Designing a nanobody against ribonuclease P protein component 2

The nanobody covers a largely polar surface of ribonuclease P protein component 2, where acidic side chains and a proline lie near an arginine-bearing loop, with a helix to one side. All structures and outcomes here are computed rather than measured, so they may be mistaken.

Target sequence: MDKPRTLPPTLREKHRYIVFEIISEEPIEYEEFSKSVWLACLSFLGELKTSESEIKIIKNLFNPRTQQGVIRCRNDATEHVRAALSFITKIGEKNVIIKVLGITGTISSAKRKYLGFTDLSNFERLGEEE

Starting nanobody: QVQLQESGGGLVQAGGSLRLSCAASGRISGIKQMGWYRQAPGKERELVATILSTGYTNYADSVRGRFTIARDNAKNTVYLQMNSLNPEDTAVYYCNALARYGGGLAYRDYWGQGTQVTVSS

Backbone model:
């Protein structure tokens, strides 16, 4: 179809980062969680909308001890993905609640605010982050 | 601040038993996990056992079947029952808690100062 013009740079920020914590009686493995998220998104949104949402469950930000992590999606899919997460009540035989801790515009903000990533003094002393 | 107070270490003969205790105190808004680690001279600190607030436990292979971790959620206290001790269990044992302090948003690790366990032949 036609593409009459590009959006201004400030309106082209395309992704959001949903910070989550898994509340469960037993720890959930990343692969189990990832599969459940994909199935919930497909079930709730359908195949086309899920594909358009550009969803990525970021593996290297998943912490098995805290059960916290980050899901990237498009900025316009954030509420749809949050809704799909709220329908996940079991993973395998384990009862779960997926708690959304917050939504950020960058991974750096997600790490600092929610994930217990290094305090600012570590960043300043090391001088090498991101 | 979160403080961890350990007790129960000491000298014991091989085959004997000890029970370690650790109480967490301070402005704690939540504890995800508590546990015990140990460090023998010249070695790196290693996991011994962990317990989630839900009661789910995990043990190092070297202690499975001999050590039991338990938790009193009401008291924010964790215990390590150590049976059938042998000289290889000699180490400083450290309590750990993965917890939120006050109104903080993230979990952090807190450590006790350590308690010596010495197993003699």
């Amino acid at each position: 179809m036609d593409k009459p013009r590009t959006l201004p740079p400030t309106l082209r920020e395309k992704h959001r980062y949903i910070v989550f914590e898994i509340i469960s009686e037993e720890p959930i493995e990343y692969e189990e969680f990832s599969k459940s998220v994909w199935l919930a998104c497909l079930s709730f949104l359908g195949e086309l909308k899920t594909s358009e949402s550009e969803i990525k469950i970021i593996k290297n930000l998943f912490n098995p001890r805290t059960q916290q992590g980050v899901i990237r999606c498009r900025n316009d899919a954030t509420e749809h993905v949050r809704a799909a997460l709220s329908f996940i009540t079991k993973i395998g035989e384990k009862n779960v609640i997926i708690k959304v801790l917050g939504i950020t515009g960058t991974i750096s903000s997600a790490k600092r605010k929610y994930l217990g990533f290094t305090d600012l003094s570590n960043f300043e002393r090391l001088g090498e982050e991101e | 601040q979160v403080q961890l107070q350990e007790s129960g270490g000491g000298l014991v003969q091989a085959g004997g038993s000890l029970r370690l205790s650790c109480a967490a105190s301070g402005r704690i808004s939540g504890i995800k996990q508590m546990g015990w680690y140990r460090q023998a001279p010249g070695k790196e600190r290693e996991l011994v056992a962990t317990i989630l607030s839900t009661g789910y436990t995990n043990y190092a292979d070297s202690v499975r079947g001999r050590f039991t971790i338990a938790r009193d959620n009401a008291k924010n206290t964790v215990y390590l029952q150590m049976n059938s001790l042998n000289p290889e269990d000699t180490a400083v044992y450290y309590c750990n808690a993965l917890a939120r302090y006050g109104g903080g948003l993230a979990y952090r690790d807190y450590w006790g100062q350590g308690t010596q366990v010495t197993v003699s032949s």

Residues are numbered sequentially along each chain, not by an antibody scheme. Each step alters the current lead, initially the starting nanobody.

1. What does Y107D do in CDR3, where the binder's tyrosine hydrogen-bonds to target Glu21 and rests against Glu21, Thr66 and Gln68? The variant ranks far lower than the current lead. It cannot be placed reliably on the target, probably because aspartate removes the ring and brings negative charge toward Glu21.

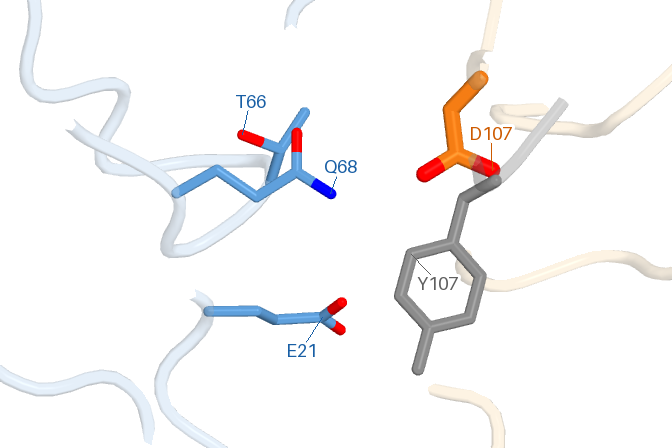
Y107D beside target Glu21, Thr66 and Gln68, with the old side chain gray, the new one orange and target residues blue. In every panel, a dashed line is a polar contact in that particular model; the text follows the consensus of the predictions, so the two can differ.

2. How does Y107K fare, replacing the same tyrosine with a positive charge near target Glu21? It also ranks far lower, and its position is uncertain. Since both charges fail, the site seems to favor a ring that can both pack and hydrogen-bond.

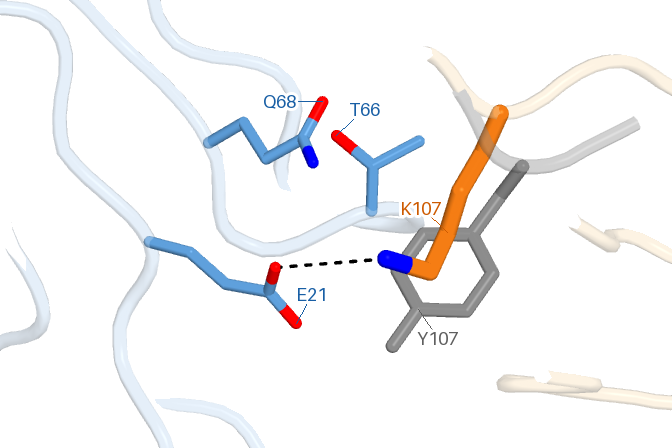
Y107K with target Glu21, Thr66 and Gln68.

3. What follows from Y56L in CDR2, where the tyrosine lies against target Glu26 and Pro27? The design ranks far lower. No dependable binding arrangement emerges, suggesting that leucine cannot replace a flat aromatic face against proline.

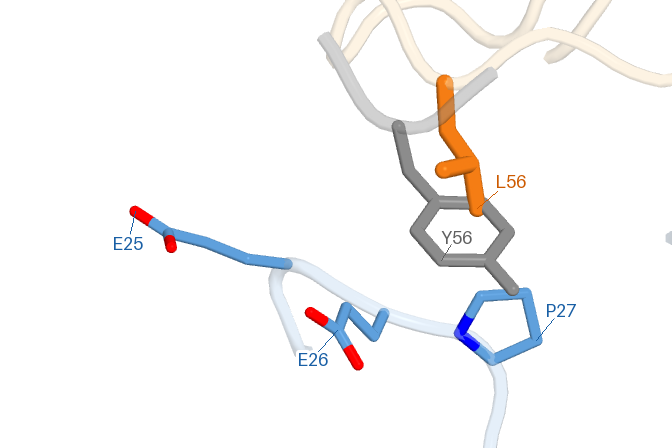
Y56L near target Glu25, Glu26 and Pro27.

4. What if Y56R replaces that ring beside target Glu26 and Pro27? This ranks lower than the current lead. Arginine touches Glu26 and forms a salt bridge with it, but leaves Pro27, while binder Lys32 loses target Gln67. The charge pairing probably makes up only part of the lost packing.

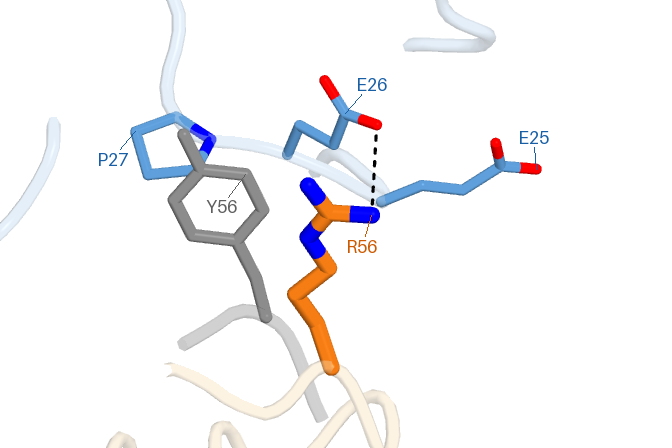
Y56R near target Glu25, Glu26 and Pro27.

5. What do K32N and L105G do together? In CDR1, Lys32 forms a salt bridge with target Glu21, hydrogen-bonds to the backbones of Ile22 and Thr66, and touches Thr66 and Gln67; in CDR3, Leu105 meets target Tyr114. The pair ranks lower. Asn32 only grazes target Glu21, Arg65 and Thr66, Gly105 has no lasting contact, and the binder shifts, parting its Tyr107 from target Thr66. Either shortened side chain could be responsible.

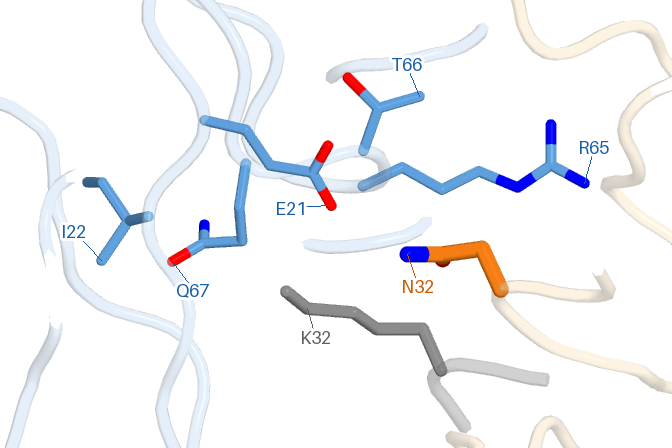
K32N among target Glu21, Ile22, Arg65, Thr66 and Gln67.

6. What comes of T54S in CDR2, where threonine touches target Glu25 and hydrogen-bonds to its backbone? The variant ranks higher and becomes the current lead. Serine keeps both interactions, so the contacts do not explain the gain; perhaps dropping a methyl group eases a tight fit.

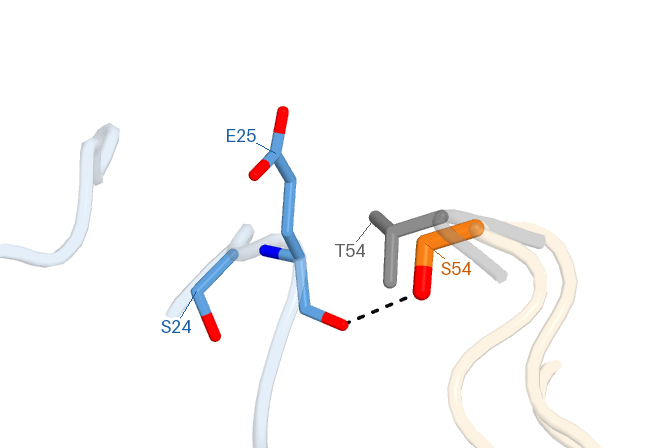
T54S beside target Ser24 and Glu25.

7. How does D109H fare in CDR3, where aspartate forms a salt bridge with target Arg65? It ranks far lower than the new lead. The binder has no reliable placement, plausibly because mostly neutral histidine cannot supply the negative charge that suits arginine.

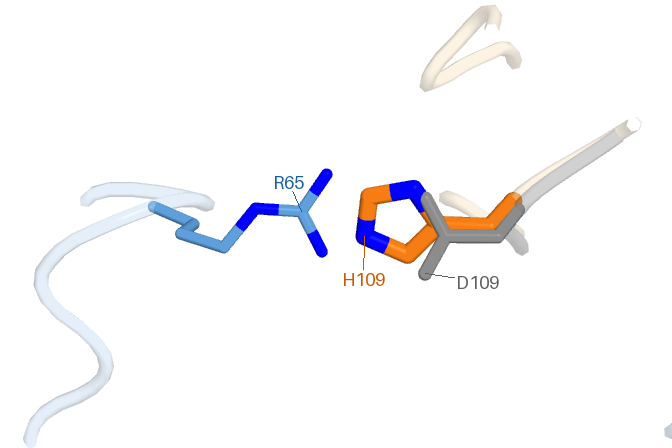
D109H near target Arg65, with the variant laid onto the earlier design's pose.

8. What happens with K32R, given the lysine's contacts with target Glu21, Ile22, Thr66 and Gln67? The result ranks lower. Arginine keeps those contacts and adds a hydrogen bond to the backbone of target Arg65, so they leave the drop unexplained. Its broader tip may fit less comfortably.

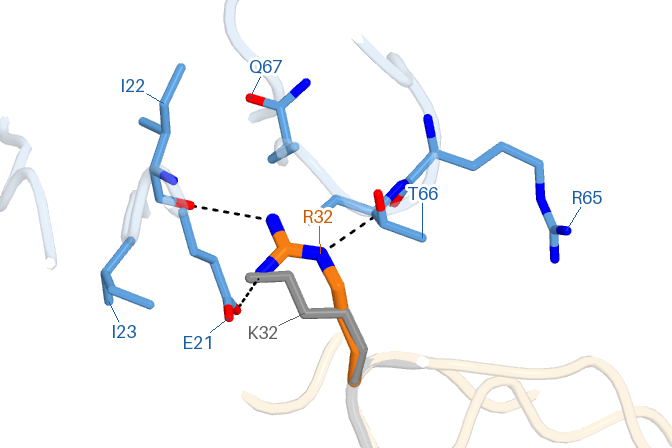
K32R with target Glu21, Ile22, Arg65, Thr66 and Gln67, the old binder laid onto the new pose.

9. And K32D, which reverses the charge of the lysine paired with target Glu21? That design ranks far lower. Its placement is uncertain, likely because a short acid repels Glu21 and cannot donate lysine's hydrogen bonds.

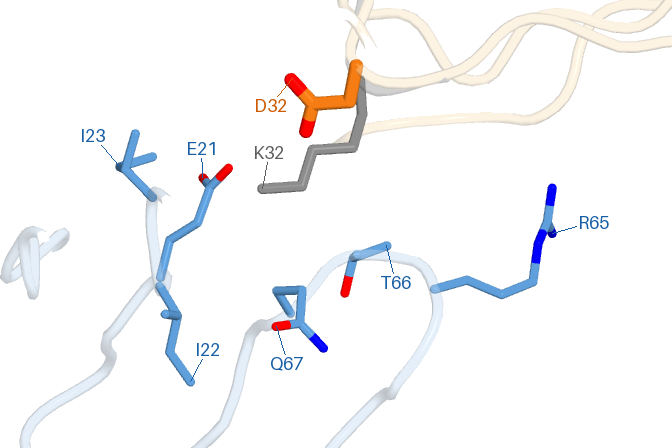
K32D with target Glu21, Ile22, Arg65, Thr66 and Gln67, the variant laid onto the earlier design's pose.

10. What does S54M do where serine hydrogen-bonds to the backbone of target Glu25? Methionine ranks lower. It still touches Glu25, but the hydrogen bond is gone, which suggests that the hydroxyl matters more than added hydrophobic surface.

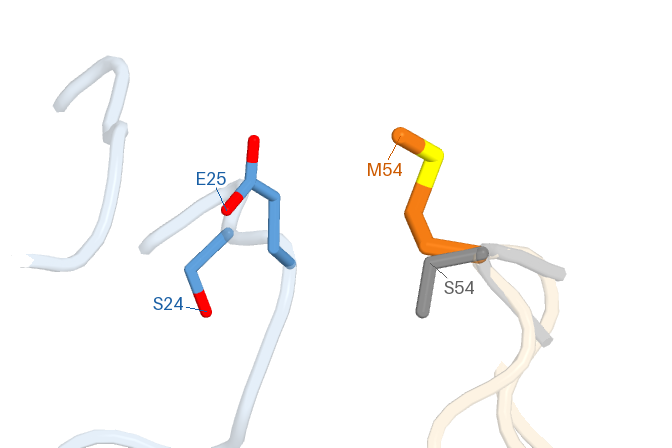
S54M beside target Ser24 and Glu25.

11. How about S54G with G104F, when Ser54 bonds to target Glu25 and Gly104 in CDR3 has no regular partner? Together they rank lower. The binder shifts, Gly54 holds no contact, and Phe104 lies against Gly127, Glu128 and Glu129 in the target's tail. That acidic stretch may offer a phenyl ring too little to offset the lost bond, though neither change is tested alone.

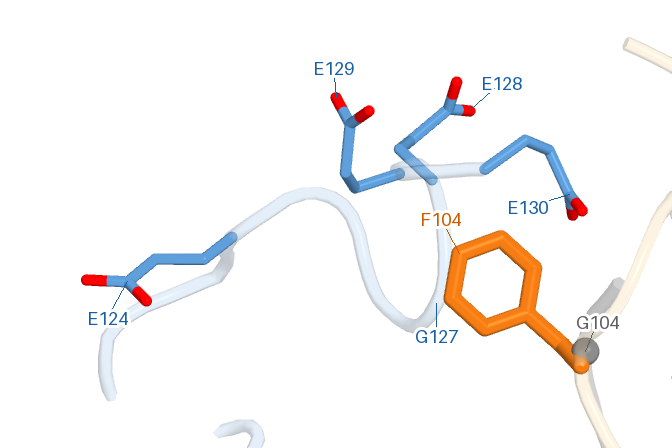
G104F near target Glu124, Gly127, Glu128, Glu129 and Glu130.

12. What is the effect of L52W in CDR2, where leucine touches target Pro27? Tryptophan ranks higher and joins Ser54 in the current lead. It spreads across target Glu25, Glu26, Pro27 and Gln67. This wider packing probably outweighs the loss of binder Lys32's hydrogen bond to the backbone of target Ile22.

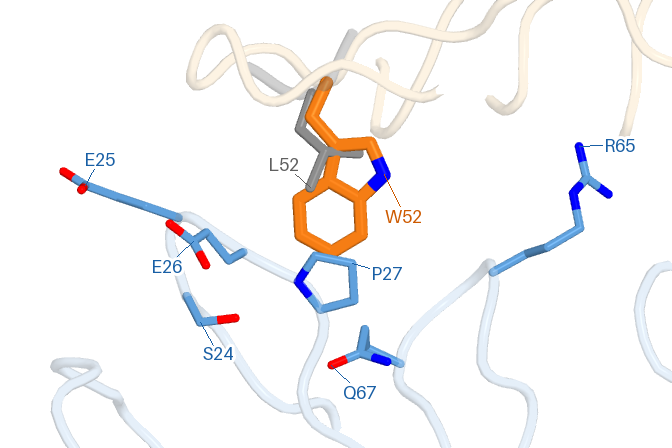
L52W with target Glu25, Glu26, Pro27 and Gln67.

13. Where does S54Y leave the design, replacing the serine bonded to target Glu25? It ranks far lower. Tyrosine meets target Ile23 instead, and binder Trp52 also loses Glu25. Binder Lys32 regains its bond to target Ile22 and binder Gln33 hydrogen-bonds to target Arg65, but the ring seems too bulky for serine's place against the loop.

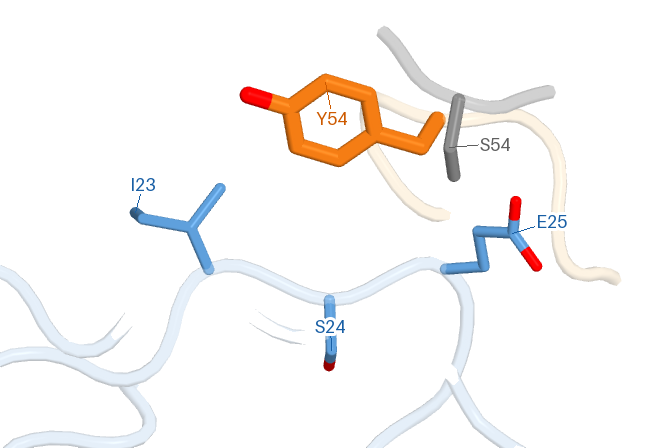
S54Y beside target Ile23, Ser24 and Glu25.

14. What does Y56N do where the tyrosine covers target Glu26 and Pro27? The variant ranks far lower than the current lead. Asparagine only brushes those residues, and binder Trp52 loses target Glu25 and Glu26, although binder Gln33 gains a hydrogen bond to target Arg65. The tyrosine ring may therefore also support its neighbor's packing.

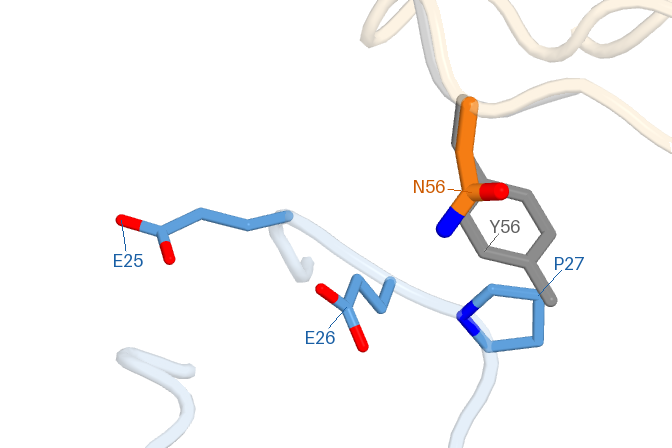
Y56N near target Glu25, Glu26 and Pro27.

15. What results from S53R with L105Y, when Ser53 in CDR2 has no lasting target contact and Leu105 touches target Tyr114? The pair ranks higher, and both changes are kept. The binder shifts, with Tyr105 lying against target Lys99, Leu101 and Tyr114 and hydrogen-bonding through its own backbone to Gln68. Binder Arg53 finds no steady partner. The tyrosine's reach may help, as might extra positive charge near an acidic surface, but their contributions cannot be separated.

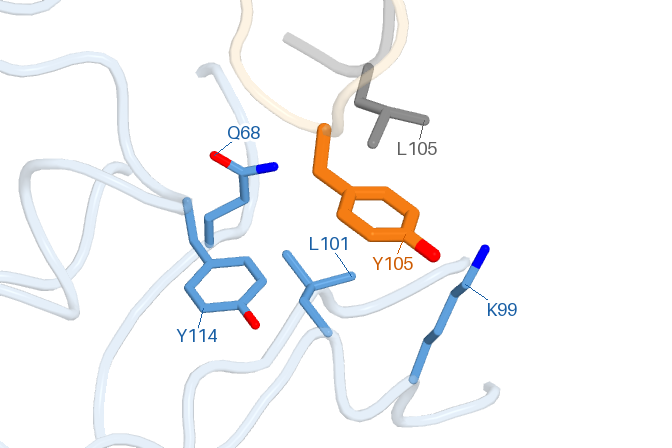
L105Y with target Gln68, Lys99, Leu101 and Tyr114, the old binder laid onto the new pose.

The best design overall carries L52W, S53R, T54S and L105Y. It ranks far higher than the start, and its interface is predicted with confidence.

Final nanobody: QVQLQESGGGLVQAGGSLRLSCAASGRISGIKQMGWYRQAPGKERELVATIWRSGYTNYADSVRGRFTIARDNAKNTVYLQMNSLNPEDTAVYYCNALARYGGGYAYRDYWGQGTQVTVSS

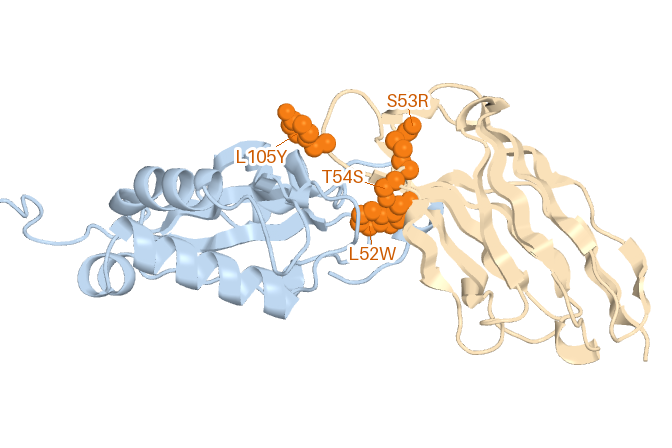
The whole final complex, with the target pale blue, the binder pale orange and side chains that differ from the start as orange spheres.

Against this target, the predictions favor matched charges together with aromatic packing. Binder Lys32 and Arg100 pair with target Glu21, and binder Asp109 with target Arg65, while binder Leu98 rests against target Arg65 and Thr66. Positions 98 and 100 are untested, and Arg100 also sits near the like charge of target Lys99.

Along the target's Glu25 to Pro27 loop, the predictions favor broad rings at binder positions 52 and 56 and a small hydroxyl side chain at 54. In CDR3 they favor tyrosine at 107 and, at least alongside Arg53, at 105. They disfavor giving up the ring at 56 or 107, adding bulk at 54, removing the acid at 109, and replacing Lys32, even with arginine.